# Shaping a nanobody against TonB

The target is the energy transducer TonB from Gemmatimonas sp., possibly a single domain of it. The starting design is a nanobody of 114 residues with no reliably predicted way of sitting on that target. Every structure and binding effect described here is computed rather than measured.

Target sequence: MPDERPQMLNDDLPFRYPVAMYQRKVQGNVILRLFVDADGRVVPDSIRIAEPSGHAALDSAALAGASQLRFRPARLRGTPMAVVLRYPVHFRHPQGAPLPADSL

Starting nanobody: QVQLQESGGGLVQAGGSLRLSCAASGSVSDLNPMGWYRQAPGKQREFVAISYGRSNLYAGSVKGRFTISRDNAKNTVYLQMNSLEPEDTAVYYCNVIDEYGNYWGQGTQVTVSA

The two are predicted to dock like this:
């Protein structure tokens, strides 16, 4: 098993909140399944939804942004290593009510 | 849960070829990346090649000389190694990946003599 987890390198997250969802303050989480190679790149054909948000527009926005993610790769004793990763994408509106997980 | 069996290692002269095979048993599908790492004596294990779907990825040191291929019906991955050099001498490990971790074979020795 890797002893260093992948570290996201993007300055800004590449997920765009869909305008219609933002205007209605619709929030949610999308859990993606990604293959991140030993160079830290997401393999585009590997992107899947592991847990949908319940809103197709949020799910589509997460899929659309995922290939732009860049990582410092996982490592095992210094060796860069490919991994399959569950990656949460959070769509939160500044004026939206806290979700149950947020109030913990 | 996943068991991996490598074969095809051996001794070969520089410039020669070998073909490694790795058969996976258990819960493995075409959604699970399968590939090869290697470890030379005194060095860290290093990535060689991996296959996922229609994508094949290679370490720079082997690109153009090694070819990975996969038979999903048999859950078997192959590594065709051409133009072998003494620096390719290592134990080659088969690898399968899922969300819960990496699975490794016991390794097969490849020795390239000058």
């Amino acid at each position: 098993m890797p002893d260093e987890r992948p570290q996201m390198l993007n300055d800004d997250l590449p997920f765009r909140y869909p305008v219609a969802m933002y205007q209605r303050k619709v929030q949610g989480n999308v859990i993606l399944r990604l293959f991140v190679d030993a160079d830290g790149r997401v393999v585009p054909d590997s992107i899947r939804i592991a847990e949908p948000s319940g809103h197709a527009a949020l799910d589509s926005a997460a899929l659309a942004g995922a290939s732009q993610l860049r990582f410092r790769p996982a490592r095992l004793r210094g060796t860069p290593m490919a991994v399959v990763l569950r990656y949460p994408v959070h769509f939160r509106h500044p004026q939206g009510a806290p979700l149950p997980a947020d109030s913990l | 849960q996943v068991q991996l069996q490598e074969s095809g290692g051996g001794l070969v002269q520089a410039g020669g070829s070998l073909r490694l095979s790795c058969a996976a048993s258990g819960s493995v599908s075409d959604l699970n990346p399968m590939g090869w790492y290697r470890q030379a004596p005194g060095k860290q294990r290093e990535f060689v090649a991996i296959s996922y779907g229609r994508s094949n990825l290679y370490a720079g040191s082997v690109k153009g000389r090694f070819t990975i291929s996969r038979d999903n019906a048999k859950n078997t991955v192959y590594l065709q190694m051409n133009s072998l050099e003494p620096e390719d001498t290592a134990v080659y490990y088969c690898n399968v990946i899922d969300e819960y971790g990496n699975y490794w074979g016991q390794g097969t020795q490849v020795t390239v003599s000058a």

Residues are numbered sequentially along each chain, not by an antibody scheme. Each trial makes substitutions in the template, the best design so far, and is compared with it. The nanobody's three binding loops are CDR1, CDR2 and CDR3.

## In and around CDR2

Q: Would a variant with Ile50Tyr, Tyr52Ile and Ile97Tyr be a stronger or a weaker candidate for binding?

A: Weaker, the prediction says. Two substitutions lie in CDR2 and one in CDR3. Neither design has a dependable pose, so contacts cannot explain the decline. The starting design remains the template.

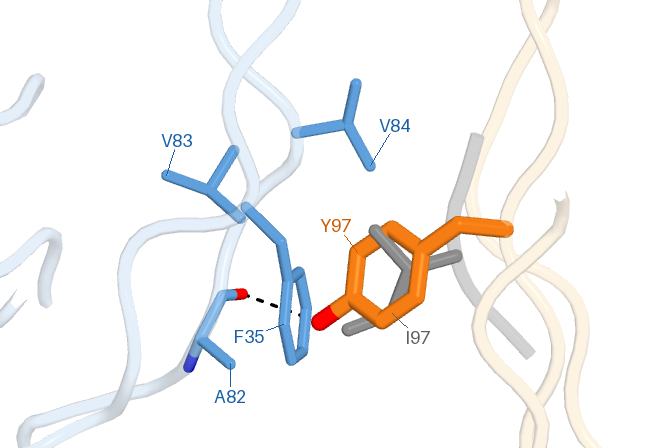
Ile97Tyr is shown with the old side chain in gray, the new one in orange, and target Phe35, Ala82, Val83 and Val84 in blue. Dashes in these pictures mark polar contacts in a single prediction; the discussion ignores those that don't recur across predictions.

Q: Is Tyr52Gln an upgrade over the template?

A: No, it is a predicted downgrade. Trading this CDR2 ring for a flexible polar amide still yields no convincing pose, so there are no contacts to interpret. Tyr52 stays.

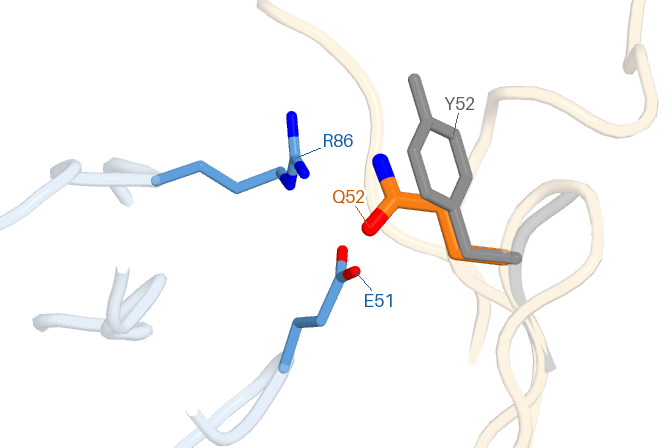
Tyr52Gln is shown near target Glu51 and Arg86, with the old binder laid onto the new pose.

Q: Is Tyr52Phe likely to harm binding?

A: No, it is predicted to help. The nanobody now takes up a definite position, with its Phe52 against target Phe35 and Ser46. Only a hydroxyl has been removed, which suggests that this spot suits a wholly nonpolar ring. The variant becomes the template.

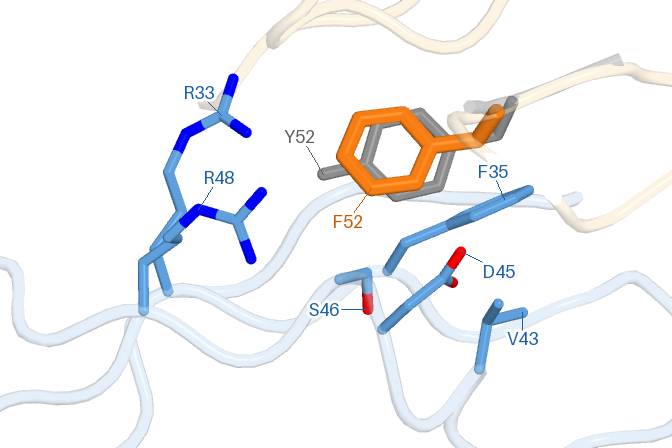
Tyr52Phe is shown with target Arg33, Phe35, Val43, Asp45, Ser46 and Arg48.

## Across the binding loops

Q: If a variant with Arg54Tyr, Ile97Leu and Gly101Gln were built, would it beat the template?

A: Probably not; it is expected to fall short. In the template, Arg54 of CDR2 makes a backbone hydrogen bond to target Asp45. In CDR3, Ile97 rests on target Ala82, Val83 and Val84, while Gly101 grazes target Met1. The variant has no reliable pose, and no one substitution can be blamed. All three are dropped.

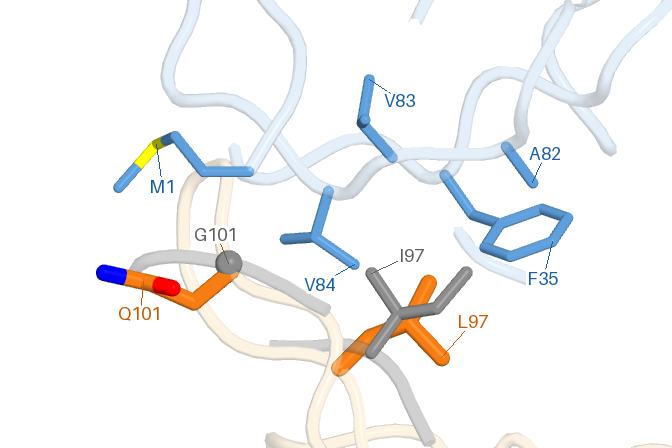
Ile97Leu and Gly101Gln are shown with target Met1, Phe35, Ala82, Val83 and Val84.

Q: How do Leu31Phe, Asp98Glu and Gly101Arg together alter recognition of the target?

A: Predicted recognition worsens sharply. The template's Leu31, in CDR1, makes a backbone hydrogen bond to target Arg33. Its Asp98 brushes target Arg33 and Val84, and its Gly101 brushes target Met1. All three replacements are larger, so crowding may be why the pose becomes uncertain. The template stands.

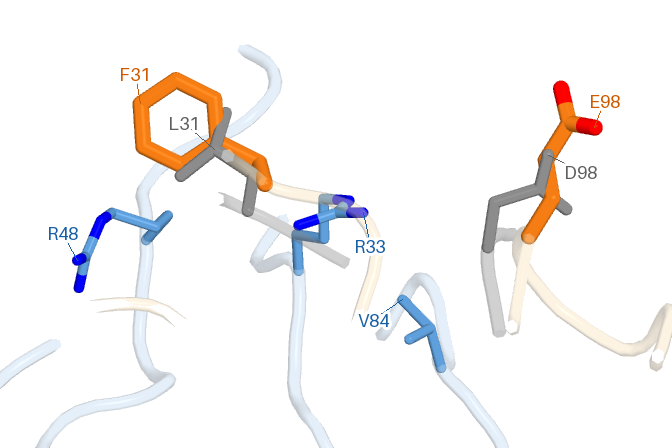
Leu31Phe and Asp98Glu are shown with target Arg33, Arg48 and Val84.

Q: Quick question: does Leu57Lys make the nanobody bind better?

A: No, predicted binding stays about the same. Leu57 of CDR2 lies against target Asp37, and lysine turns that contact into a salt bridge. The cost of drawing charged groups away from water may cancel the attraction. Leu57 is retained.

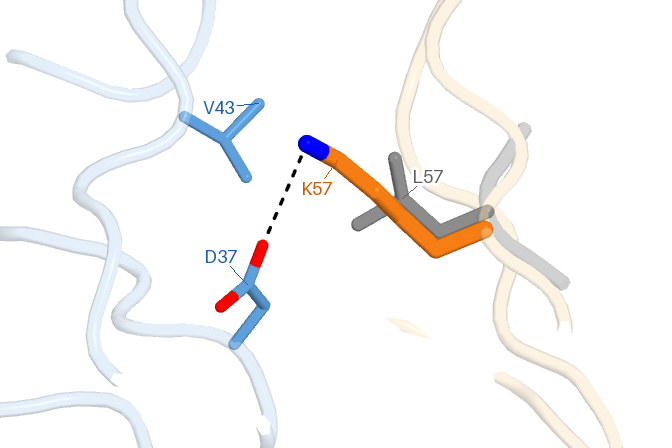
Leu57Lys is shown with target Asp37 and Val43.

Q: Would the Asn102Met variant be a stronger or a weaker candidate?

A: Neither; it seems equivalent in the model. Asn102 of CDR3 skims target Met1, Pro2, Met81, Ala82 and Val83, whereas methionine settles against Pro2 and Met81. Closer nonpolar contact here apparently adds little, and the template is unchanged.

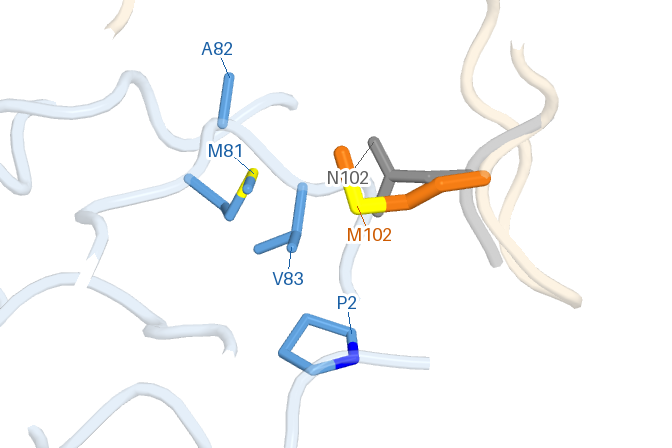
Asn102Met is shown with target Pro2, Met81, Ala82 and Val83.

## Where CDR3 and CDR1 meet the target's strands

Q: Is Ile97Trp an upgrade over the template?

A: No, it is a large predicted downgrade. The binder's Ile97 fits against target Ala82, Val83 and Val84, and with tryptophan no clear pose remains. The patch is hydrophobic but probably lacks room for a double ring. Ile97 stays, having also been replaced by tyrosine and leucine in earlier combinations that fell short.

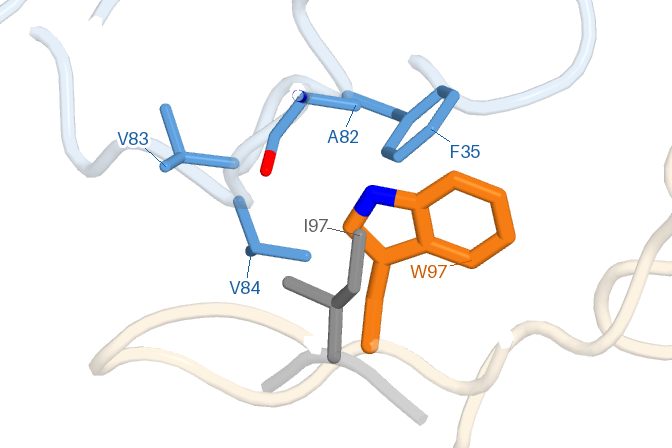
Ile97Trp is shown with target Phe35, Ala82, Val83 and Val84.

Q: Is Glu99Leu likely to harm binding?

A: Yes, harm is predicted. Glu99 of CDR3 lies against target Arg33, Val84 and Arg86 and forms a salt bridge with Arg33. Leucine cannot pair with that charge, which plausibly explains why the pose is no longer dependable. The substitution is discarded.

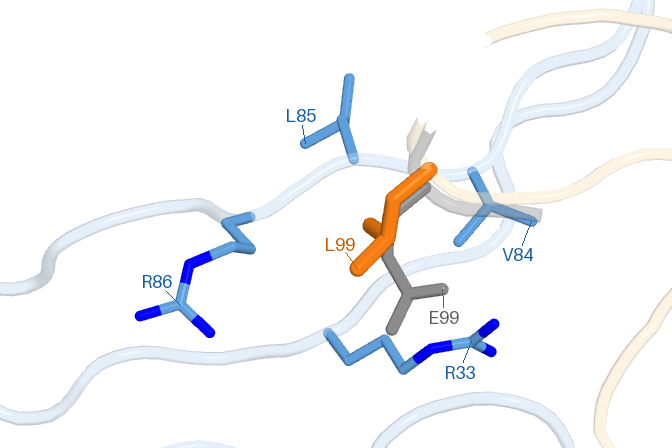
Glu99Leu is shown with target Arg33, Val84, Leu85 and Arg86.

Q: If a variant with Asn32Thr and Pro33Leu were built, would it beat the template?

A: Probably not; it is expected to fall far short. In the template's CDR1, Asn32 just reaches target Arg33, and Pro33 sits on target Phe35 and Val84. The variant cannot be placed with confidence. Either substitution could reshape the loop, and this trial does not separate them. Neither is kept.

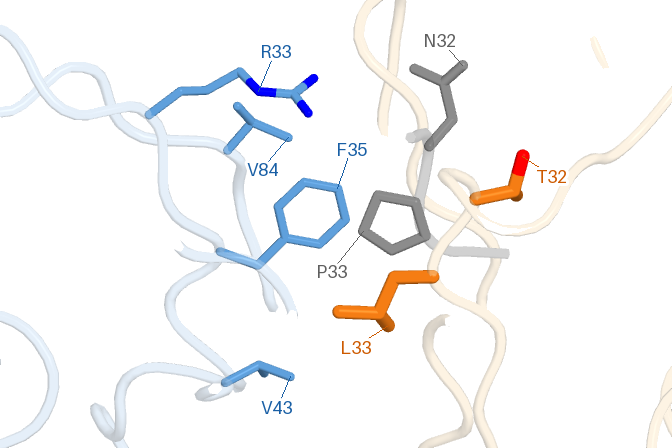
Pro33Leu and Asn32Thr are shown with target Arg33, Phe35, Val43 and Val84.

Q: How do Pro33Leu, Leu57Ile and Glu99Asp together alter recognition?

A: Predicted recognition improves greatly. The binder's Leu33 keeps proline's contact with target Phe35 and meets Ala82 in place of Val84. Its Ile57 adds target Val43 to the contact with Asp37. The shorter Asp99 preserves the salt bridge to target Arg33 but gives up glutamate's packing.

Elsewhere, binder Leu31 gains packing on target Arg33, and framework Gln44 on target Gly78. Binder Ile50 shifts from target Phe35 to Asp37, and Ile97 leaves target Val83. The interface seems to reseat, and the credit belongs to the set, which becomes the template. Since Leu33 is tolerated here, the previous setback may stem from Asn32Thr or from the different context.

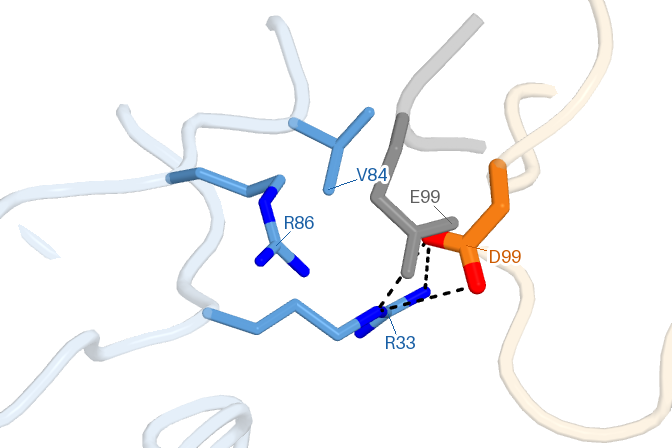
Glu99Asp is shown with target Arg33, Val84 and Arg86.

## Around the target's Asp45 and Arg33

Q: Quick question: do Ser55Val and Asp99Glu make the nanobody bind better?

A: No, predicted binding is much worse. Ser55 of CDR2 hydrogen-bonds to both the backbone and the side chain of target Asp45, whereas valine merely leans on target Pro44 and Asp45. Glu99 keeps the salt bridge to target Arg33 and adds packing there.

Binder Leu31 gains contact with target Phe35, but the backbone hydrogen bonds from Leu31 to target Arg33 and from binder Arg54 to target Asp45 disappear. Lost polar contacts are a likely cause, though either substitution may contribute. The template stands.

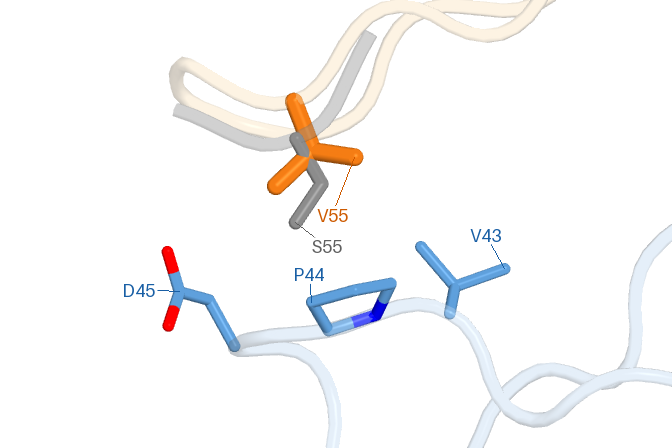
Ser55Val is shown with target Val43, Pro44 and Asp45.

Q: Would the Phe52Asp variant be a stronger or a weaker candidate?

A: Far weaker, by prediction. The binder's Phe52 now covers target Phe35, Asp45 and Ser46, and aspartate leaves no trustworthy pose. It removes the ring and would put a negative charge near Asp45, both probably unfavorable. Phe52 stays.

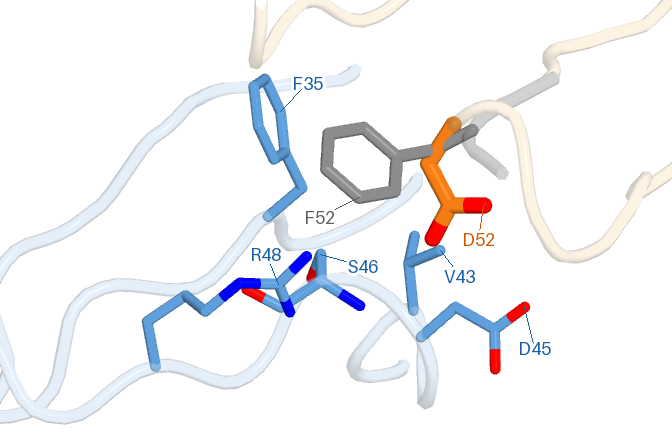
Phe52Asp is shown with target Phe35, Val43, Asp45, Ser46 and Arg48, the variant laid onto the earlier design's pose.

Q: Is the pair Leu31Asp and Asn102His an upgrade over the template?

A: Yes, it is a predicted upgrade. The binder's Asp31 lacks Leu31's backbone hydrogen bond to target Arg33, but still lies against that residue and forms salt bridges with it and with target Arg48. Its His102 touches target Met1, Pro2 and Val83, where Asn102 rested only on Met1. Binder Phe52 also reaches target Val43. An acid facing two arginines is an appealing explanation, but its share is not isolated. Both substitutions enter the template.

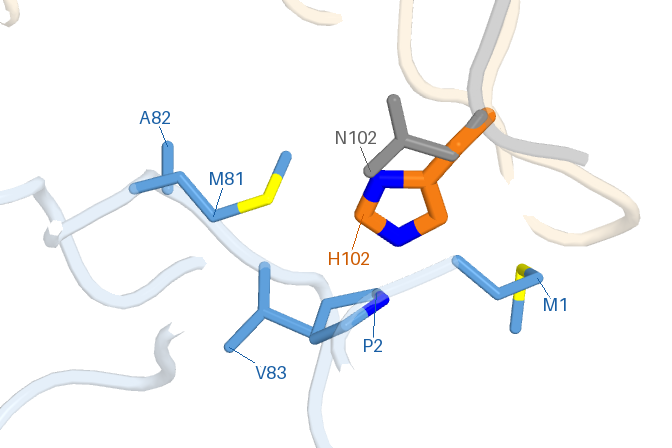
Asn102His is shown with target Met1, Pro2, Met81, Ala82 and Val83.

## Near the target's Val84 and Ala82

Q: Is Asp98Glu likely to harm binding?

A: Yes, severe harm is predicted. Asp98 of CDR3 only grazes target Val84, yet one extra methylene leaves the pose in doubt. So faint a contact does not explain this; loop shape may be involved. The substitution is dropped.

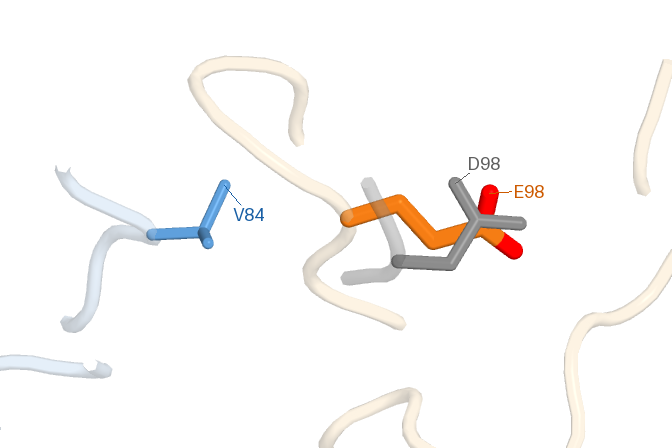
Asp98Glu is shown with target Val84, the variant laid onto the earlier design's pose.

Q: If the Asp98Thr variant were built, would it beat the template?

A: Most likely yes, according to the prediction. Threonine touches target Val84 just as lightly. Elsewhere, binder Asp31 gains a backbone hydrogen bond to target Arg33, and binder Phe52 loses target Val43. The benefit seems indirect: a compact, uncharged residue may support the loop better than either acid. Thr98 joins the template.

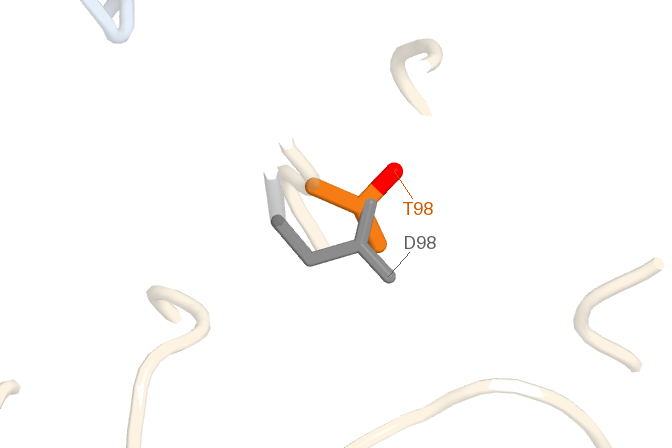
Asp98Thr is shown with no target residue close enough to be drawn.

Q: How does Ile50Val alter recognition?

A: Predicted recognition worsens. Ile50 of CDR2 rests on target Asp37 and Ala82, while valine, one carbon smaller, makes no lasting contact. Binder Phe52 regains target Val43, apparently without making up for the lost reach. Ile50 stays.

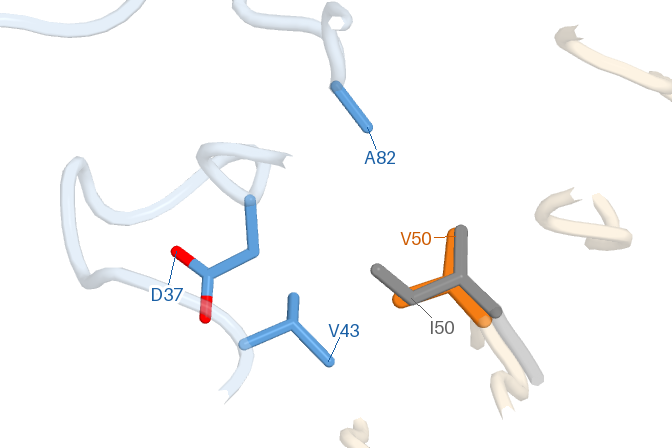
Ile50Val is shown with target Asp37, Val43 and Ala82.

## The whole interface

The best design is the template reached with Asp98Thr. It carries Leu31Asp, Pro33Leu, Tyr52Phe, Leu57Ile, Asp98Thr, Glu99Asp and Asn102His. It has a confidently modelled interface and is predicted to bind far better than the start.

Final nanobody: QVQLQESGGGLVQAGGSLRLSCAASGSVSDDNLMGWYRQAPGKQREFVAISFGRSNIYAGSVKGRFTISRDNAKNTVYLQMNSLEPEDTAVYYCNVITDYGHYWGQGTQVTVSA

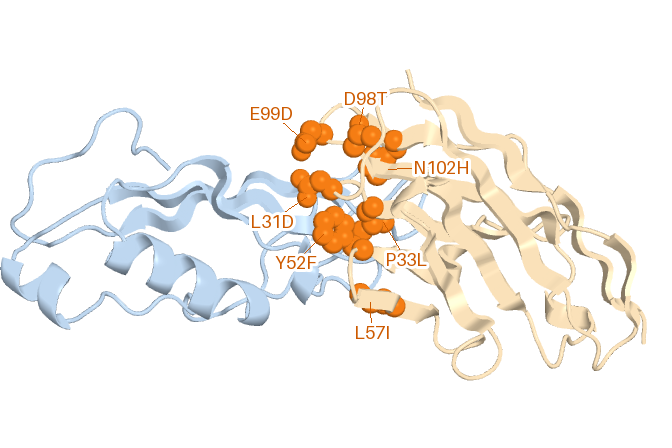
The final complex is shown with the target in pale blue, the binder in pale orange, and side chains that differ from the start as orange spheres.

The predictions favor a closely fitted nonpolar center. The binder's Phe52, Leu33 and Ile97 gather around target Phe35, with the last two and Ile50 also meeting target Ala82. Position 52 does best with phenylalanine, while positions 50 and 97 suit isoleucine.

Around that center, they favor acids at binder positions 31 and 99, both facing target Arg33, with Asp31 also reaching Arg48. Binder Ser55 and the backbone of binder Arg54 hydrogen-bond to Asp45 in a target helix. Position 98 prefers threonine to either acid. Binder Ile57 and His102 add packing, though lysine and methionine at those positions, each tried alone, make little difference.

The unchanged framework contributes too. Binder Tyr37, Gln44, Arg45 and Trp104 engage the target loop from Arg77 to Ala82, and binder Phe47 meets target Ala38.

The clearest things to avoid, as predicted, are polar side chains at binder position 52, a bulky ring at 97, glutamate at 98, loss of the acid at 99 and a shorter side chain at 50.